# Designing an antibody against Cag_1992

The target was Cag_1992, a UPF0102 family protein from the green sulfur bacterium Chlorobium chlorochromatii. The site considered here spanned a helix, neighboring strands and adjoining loops, with a mix of hydrophobic, polar and charged side chains.

Target sequence: MNPPNSTCELGRQGEALAATYLQNEGYQILERNYRFRHNEIDLIALDGSTLCFVEVKARLSNKAGSPLDAVTVAKQREIIRAAQAYLTFSGQECDCRFDVIGVNVHAMHEARISSFTIEHIKDAFWVEQ

Starting antibody Fv: VH: QVQLVQSGAEVKKPGASVKVSCKASGYTFTSFKINWMRQAPGQGLEWMGWIQLYNGKATYADKFQGRVTFTLDTSISTAYMELSRLRSDDTAVYYCARYSRDEDDKDVLKEIWGQGTLVTVSS VL: DVVMTQSPLSLPVTLGQPASISCRSSQSLLRGFTFNVLHWYLQKPGQSPQLLIYLASFRASGVPDRFSGSGSGTDFTLKISRVEAEDVGVYYCMQQVNGTQTFGQGTKLEIK

The predicted pose of the binder on its target:
Amino acid sequence: MNPPNSTCELGRQGEALAATYLQNEGYQILERNYRFRHNEIDLIALDGSTLCFVEVKARLSNKAGSPLDAVTVAKQREIIRAAQAYLTFSGQECDCRFDVIGVNVHAMHEARISSFTIEHIKDAFWVEQ
Amino acid sequence: QVQLVQSGAEVKKPGASVKVSCKASGYTFTSFKINWMRQAPGQGLEWMGWIQLYNGKATYADKFQGRVTFTLDTSISTAYMELSRLRSDDTAVYYCARYSRDEDDKDVLKEIWGQGTLVTVSS
Amino acid sequence: DVVMTQSPLSLPVTLGQPASISCRSSQSLLRGFTFNVLHWYLQKPGQSPQLLIYLASFRASGVPDRFSGSGSGTDFTLKISRVEAEDVGVYYCMQQVNGTQTFGQGTKLEIK
Repeated sequence: MNPPNSTCELGRQGEALAATYLQNEGYQILERNYRFRHNEIDLIALDGSTLCFVEVKARLSNKAGSPLDAVTVAKQREIIRAAQAYLTFSGQECDCRFDVIGVNVHAMHEARISSFTIEHIKDAFWVEQ
Repeated sequence: QVQLVQSGAEVKKPGASVKVSCKASGYTFTSFKINWMRQAPGQGLEWMGWIQLYNGKATYADKFQGRVTFTLDTSISTAYMELSRLRSDDTAVYYCARYSRDEDDKDVLKEIWGQGTLVTVSS
Repeated sequence: DVVMTQSPLSLPVTLGQPASISCRSSQSLLRGFTFNVLHWYLQKPGQSPQLLIYLASFRASGVPDRFSGSGSGTDFTLKISRVEAEDVGVYYCMQQVNGTQTFGQGTKLEIK
């Protein structure tokens, strides 16, 4: 079985799995791959009345540590900028949360993720005042 | 492709109500909001409020609080603005508008406006 | 309430010359230390308003690069580098800080 040719394809599949995971947990997906200028958010979802901005990290097997460790300060700033643009144009005045979802890939079948686990870190980082 | 088509002109007497519709076409009726504005003859633009499409929650400008109601019918992709206890100074063109992204360059914002609905309030 | 004040209110301009419109707000329009939530609109005669500039400096879809926006905090400027006949109309600034919106009074641009 051939591995994926790029981290981009693994990331795309991981984002789809994360979206399905959130839907199964009762979240409402509002946006996928939201962009503003050169800033991007993988998923925007409602957890009840809380608006969640989600970064997804897909990674191969037994990697130790938190998926949050893979989200750099620069990436956090990028997500925060895109979130503030989203809030401006959506008119949201609700509580917001920044989450990280790790998709830990255990097996591939015909270049598709066939076995995985989800690690969902709620409130993983926040906007400094 | 995205269009907002508003209902036709209305003539009303003071004390009546008016309900203006704003029908969306060419897009998914999703996580955007609809803004409502008005413009009295010879005057500037005035914001009345907005409604969020995904949850139906509305915010009203203080001036209109208690007289205006925004509603949605998602089955026909239509937003409504109802203004009650009309006065002669409510004579205006009423607009709905929403933000969208450019289909060719998703980093670029655009805003779609309805054609406007003239409401005339006269005795 | 955020008060938006435009100047001038009437702006006669010779074709091909630059034009500049000022907008001042009673409060800072900087949201979250990131964006100045100030937009510019043009309403051409007989038409619905159209978005020109959003978040103080970004051009909306289809807006020519002769239009530019600048400013921060409470003072903002719209510039047209070379006025064309199609630029005639009323220009409005609009703030959207804190989720409510306020338009300026409008600036009527006319060709001399």

All structures and binding effects here were computed rather than measured, so they may be mistaken. HC and LC mark the antibody's heavy and light chains, each numbered sequentially. Every variant was built on the best design so far, called the baseline, and compared with it. The starting antibody had no reliable modelled position on the target.

Variant 1. LC H39V, in CDR-L1, probably weakened predicted binding. Valine replaced a polar aromatic ring with a small, branched hydrocarbon. Neither version could be placed confidently on the target, so no contact explained the result, and histidine stayed.

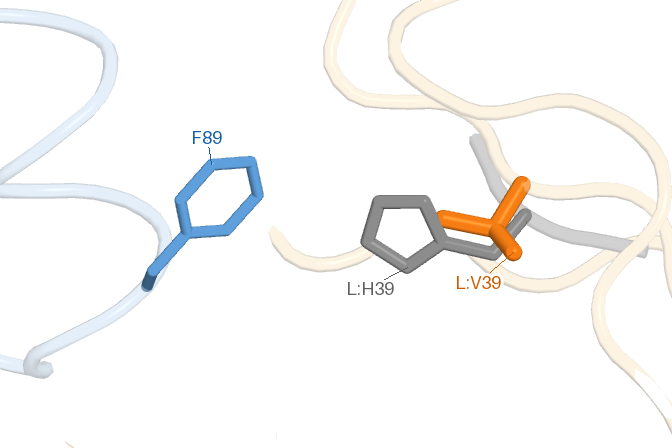
LC H39V beside target Phe89, with the old side chain gray, the new one orange and the target blue. Only one of the repeated predictions is pictured each time, with dashes for its possible hydrogen bonds; the discussion ignores those that don't recur across predictions.

Variant 2. HC Y99E/D107S scored about level with the baseline. The pair removed an aromatic ring and moved a negative charge within CDR-H3, but the antibody's position remained unresolved. Neither substitution was kept.

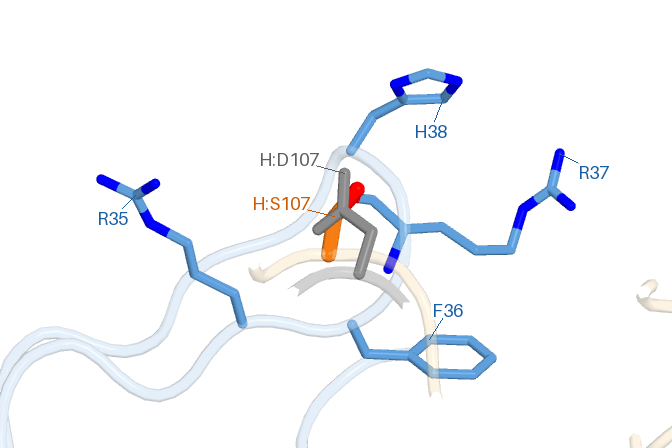
HC D107S with target Arg35, Phe36, Arg37 and His38.

Variant 3. LC Y54E probably underperformed in silico and was dropped. It exchanged a framework tyrosine next to CDR-L2 for a flexible acid. Losing the ring may have mattered, although there was no dependable complex to show how.

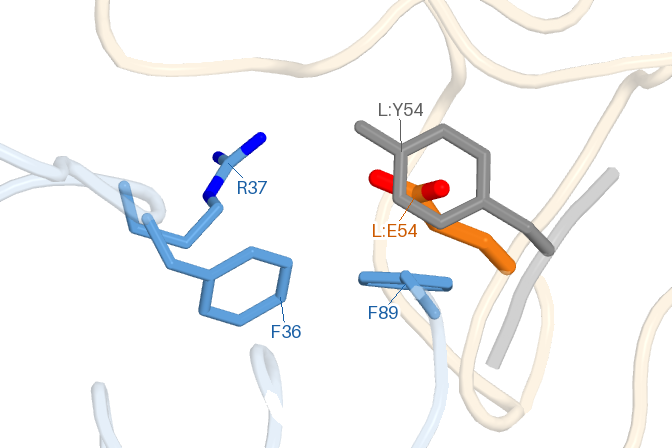
LC Y54E with target Phe36, Arg37 and Phe89.

Variant 4. With HC S31T, predicted binding was essentially unchanged. Threonine preserved this CDR-H1 hydroxyl and added a methyl group, a modest change that produced no clear binding mode. Serine remained.

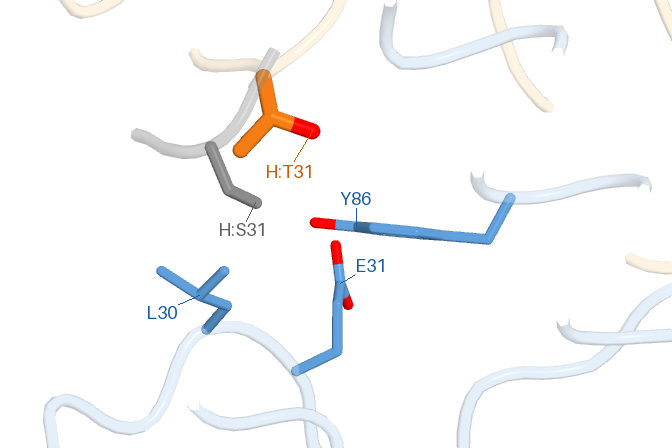
HC S31T with target Leu30, Glu31 and Tyr86.

Variant 5. HC Y99R scored much like the baseline. A long, positively charged side chain in place of the CDR-H3 tyrosine left the placement uncertain, and it was not adopted.

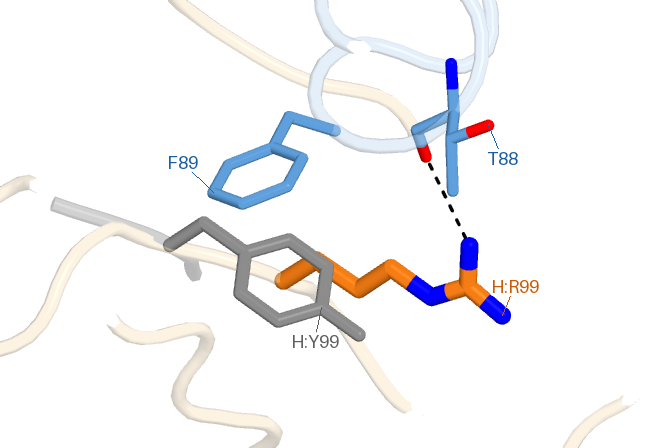
HC Y99R with target Thr88 and Phe89.

Variant 6. HC D107Y/LC Q96F probably scored below the baseline. Both substitutions replaced polar side chains with bulky aromatics, in CDR-H3 and CDR-L3 respectively. No credible interface emerged to explain the effect, and the pair was discarded.

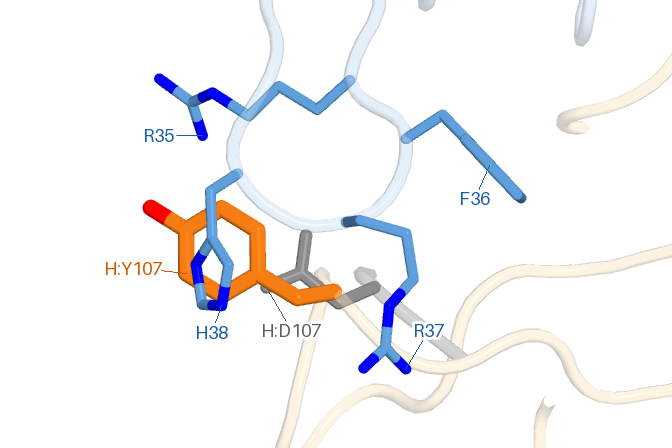
HC D107Y with target Arg35, Phe36, Arg37 and His38.

Variant 7. HC T30N/LC Q96N outperformed the baseline in silico by a wide margin, and the antibody now took up a defined position. In CDR-L3, LC Asn96 hydrogen-bonded to the backbone of target Thr88 on the helix. Asparagine is one methylene shorter than glutamine, which may have set its amide at a suitable distance. HC Asn30, in CDR-H1, made no consistent target contact but could have influenced the loop's shape. Neither was tested alone, so the gain belonged to the pair, which became the new baseline.

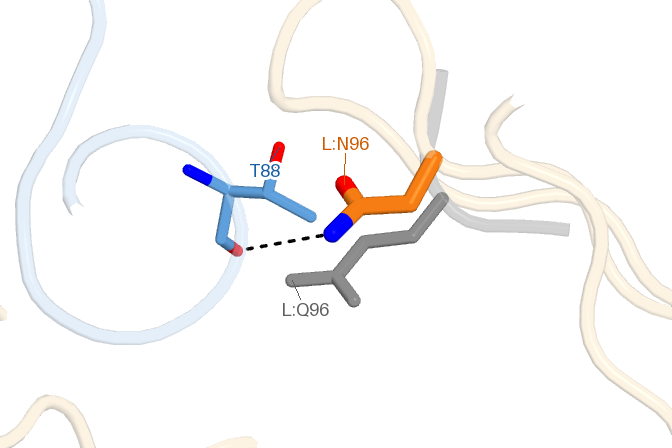
LC Q96N with target Thr88.

Variant 8. HC Q52I made predicted binding slightly stronger. In CDR-H2, glutamine had rested against target Gln92, whereas isoleucine lay against both Gly91 and Gln92. Glycine leaves its backbone accessible, so a compact hydrophobic side chain plausibly fitted this loop well. Elsewhere, LC Arg31 moved its hydrogen bond from target Gln84 to Thr88, and LC Thr34 traded packing against Gln84 for a hydrogen bond. Isoleucine was carried forward.

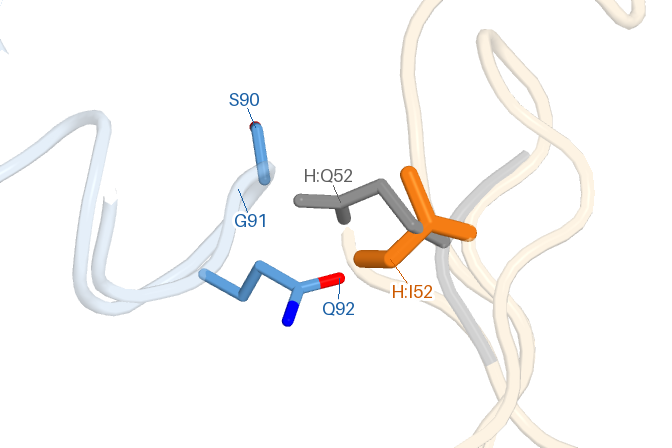
HC Q52I with target Ser90, Gly91 and Gln92.

Variant 9. HC K57D/LC G32A left the score about where it was. In CDR-H2, HC Asp57 hydrogen-bonded to target Gln92, which lysine had only grazed. In CDR-L1, the added methyl of LC Ala32 turned a glancing contact with target Gln84 into packing. However, LC Arg31 switched back to Gln84 and LC Thr34 lost its hydrogen bond. Gains and losses may have cancelled, and the baseline stood.

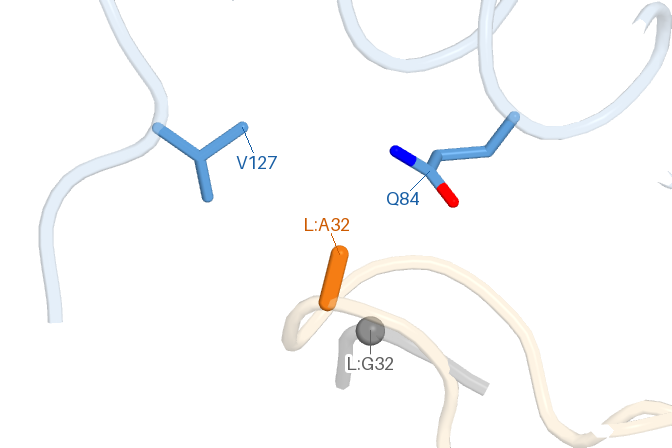
LC G32A with target Gln84 and Val127.

Variant 10. HC Y99I scored below the baseline. Both side chains packed against target Phe89, but isoleucine lacked tyrosine's flat ring and hydroxyl. Although HC Asn30 gained contacts, several hydrogen bonds disappeared, including one from HC Lys33 to the backbone of target Gly91. In this binding mode, tyrosine may have helped position its neighbors, and it was retained.

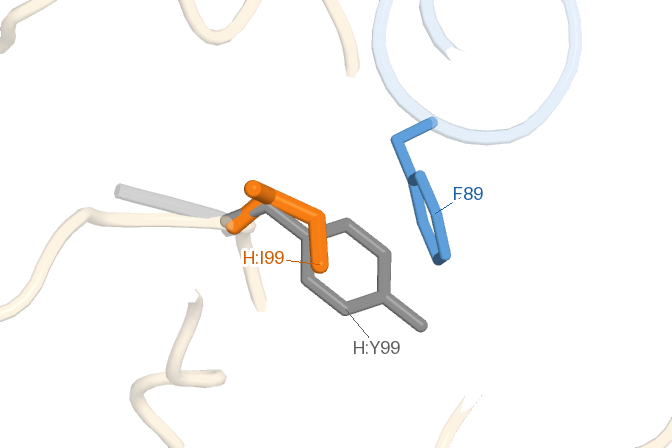
HC Y99I with target Phe89.

Variant 11. For HC S31V/Y54S, predicted binding was far weaker, and the complex was no longer well defined. HC Ser31 had made no lasting contact, while HC Tyr54 in CDR-H2 had covered target Leu30 and Leu46 on the strands. Serine was probably too small and polar for that hydrophobic patch, although the valine could also have contributed. Both were rejected.

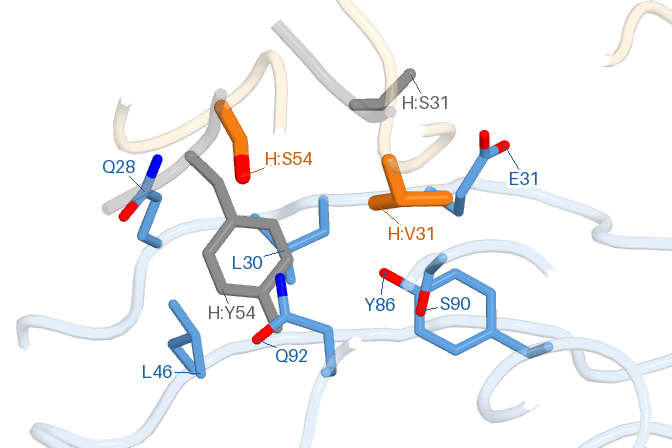
HC S31V/Y54S with target residues including Leu30, Glu31, Leu46 and Tyr86.

Variant 12. HC S31T, tried on the updated baseline, again made little difference to predicted binding. Neither serine nor threonine engaged the target consistently. Nearby, HC Phe29 and Asn30 picked up contacts with target Leu30, while LC Thr34 lost contacts with target Arg81 and Gln84. This looked like an even trade, and serine stayed.

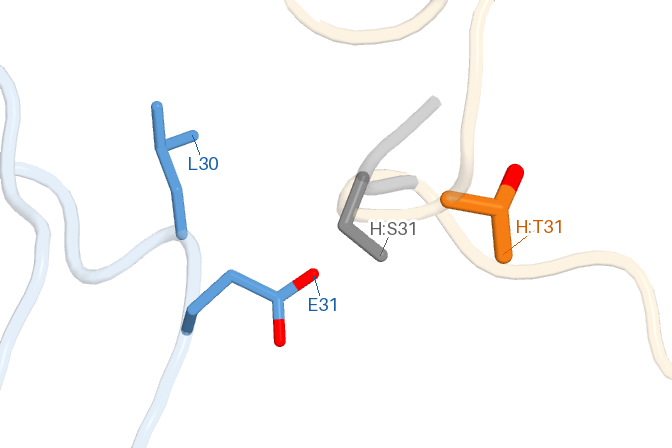
HC S31T with target Leu30 and Glu31.

Variant 13. HC S31H/D107N underperformed in silico. Histidine added a hydrogen bond to target Glu31. HC Asn107 still lay against target Arg37, but offered only a neutral hydrogen bond to Arg35 where aspartate had formed a salt bridge. The bond from HC Lys33 to target Gly91 also went. Losing a negative charge beside two arginines was a plausible cost, though the two substitutions' effects could not be separated. Neither was kept.

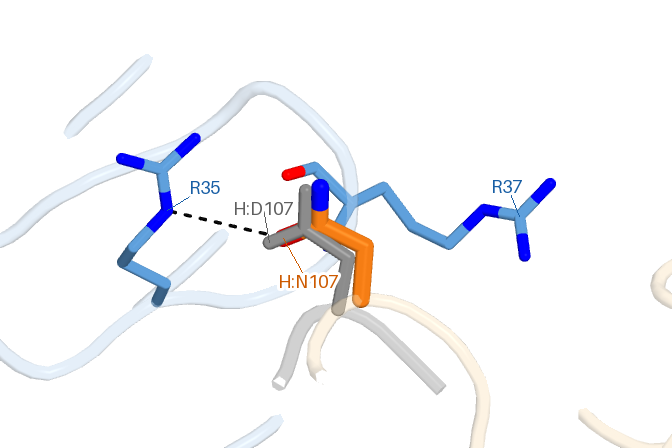
HC D107N with target Arg35 and Arg37.

Variant 14. HC Y54H scored far below the baseline. Histidine kept the contact with target Leu46 and hydrogen-bonded to Gln92, but no longer packed against Leu30. HC Lys33 also lost its bonds to the backbone of target Thr88 and Gly91. New polar contacts elsewhere did not compensate, suggesting that the leucine patch needed tyrosine's larger, more hydrophobic ring. That reading also fitted the variant with serine here, and tyrosine remained.

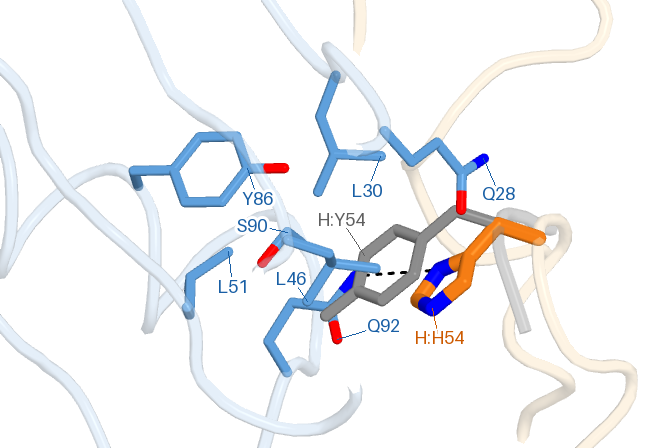
HC Y54H with target residues including Leu30, Leu46 and Gln92.

Variant 15. LC F33N scored above the baseline and was adopted. The CDR-L1 phenylalanine had leaned on Gln129 at the target's C-terminus, whereas asparagine had no persistent partner. Meanwhile, HC Phe32 gained packing against target Phe89, HC Lys33 formed a backbone-to-backbone hydrogen bond with that same residue, and LC Arg31 shifted from target Thr88 to Gln84. Releasing a peripheral contact may have let the antibody settle more closely around the helix.

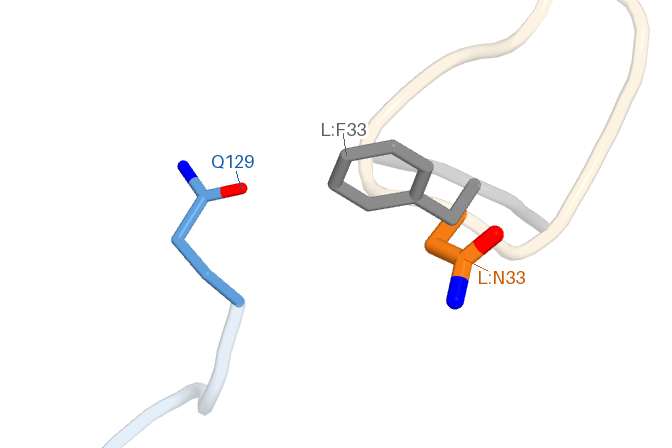
LC F33N with target Gln129.

Variant 16. HC Y99E/D107S, repeated on this baseline, made predicted binding much weaker, and the antibody could no longer be placed reliably. The pair removed both the ring that met target Phe89 and the charge that paired with target Arg35, and either loss could have been responsible. It had been neutral in the starting antibody, perhaps because there was no settled interface to disrupt. The baseline was retained.

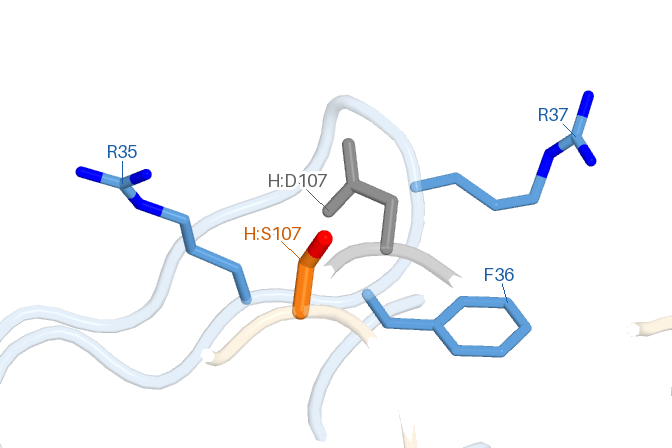
HC D107S with target Arg35, Phe36 and Arg37.

The best design was variant 15, carrying HC T30N/Q52I and LC F33N/Q96N. It scored far above the starting antibody, and its interface was predicted with moderate confidence.

Final sequence: VH: QVQLVQSGAEVKKPGASVKVSCKASGYTFNSFKINWMRQAPGQGLEWMGWIILYNGKATYADKFQGRVTFTLDTSISTAYMELSRLRSDDTAVYYCARYSRDEDDKDVLKEIWGQGTLVTVSS VL: DVVMTQSPLSLPVTLGQPASISCRSSQSLLRGNTFNVLHWYLQKPGQSPQLLIYLASFRASGVPDRFSGSGSGTDFTLKISRVEAEDVGVYYCMQNVNGTQTFGQGTKLEIK

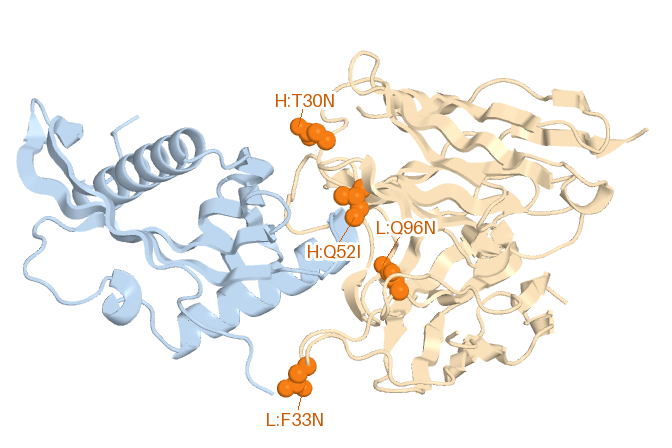
The whole final complex, with the target pale blue, the antibody pale orange and side chains that differ from the start as orange spheres.

Taken together, the predictions favored aromatic and hydrophobic side chains around the target's two phenylalanines at this site. Target Phe89 was surrounded by HC Phe32, Tyr99 and Leu109 and by LC His39 and Leu55, while target Phe36 met LC Phe35, Tyr54, Leu55 and Phe58. They also favored a large aromatic at HC position 54 over target Leu30 and Leu46 and, more mildly, isoleucine at HC position 52 against target Gly91 and Gln92.

The favored polar contacts included hydrogen bonds to the target backbone at the end of the helix, from HC Lys33 to Leu87, Thr88, Phe89 and Gly91, and from the short amide of LC Asn96 to Thr88. Opposite charges paired HC Asp107 with target Arg35 and LC Arg31 with target Glu93, although no single substitution tested these roles.

Once this interface had formed, the predictions argued against shrinking either HC Tyr54 or HC Tyr99, against keeping a bulky phenylalanine at LC position 33 and, less certainly, against neutralizing HC Asp107. They favored preserving the hydrophobic packing and the HC Lys33 hydrogen bonds over trading them for new polar contacts elsewhere.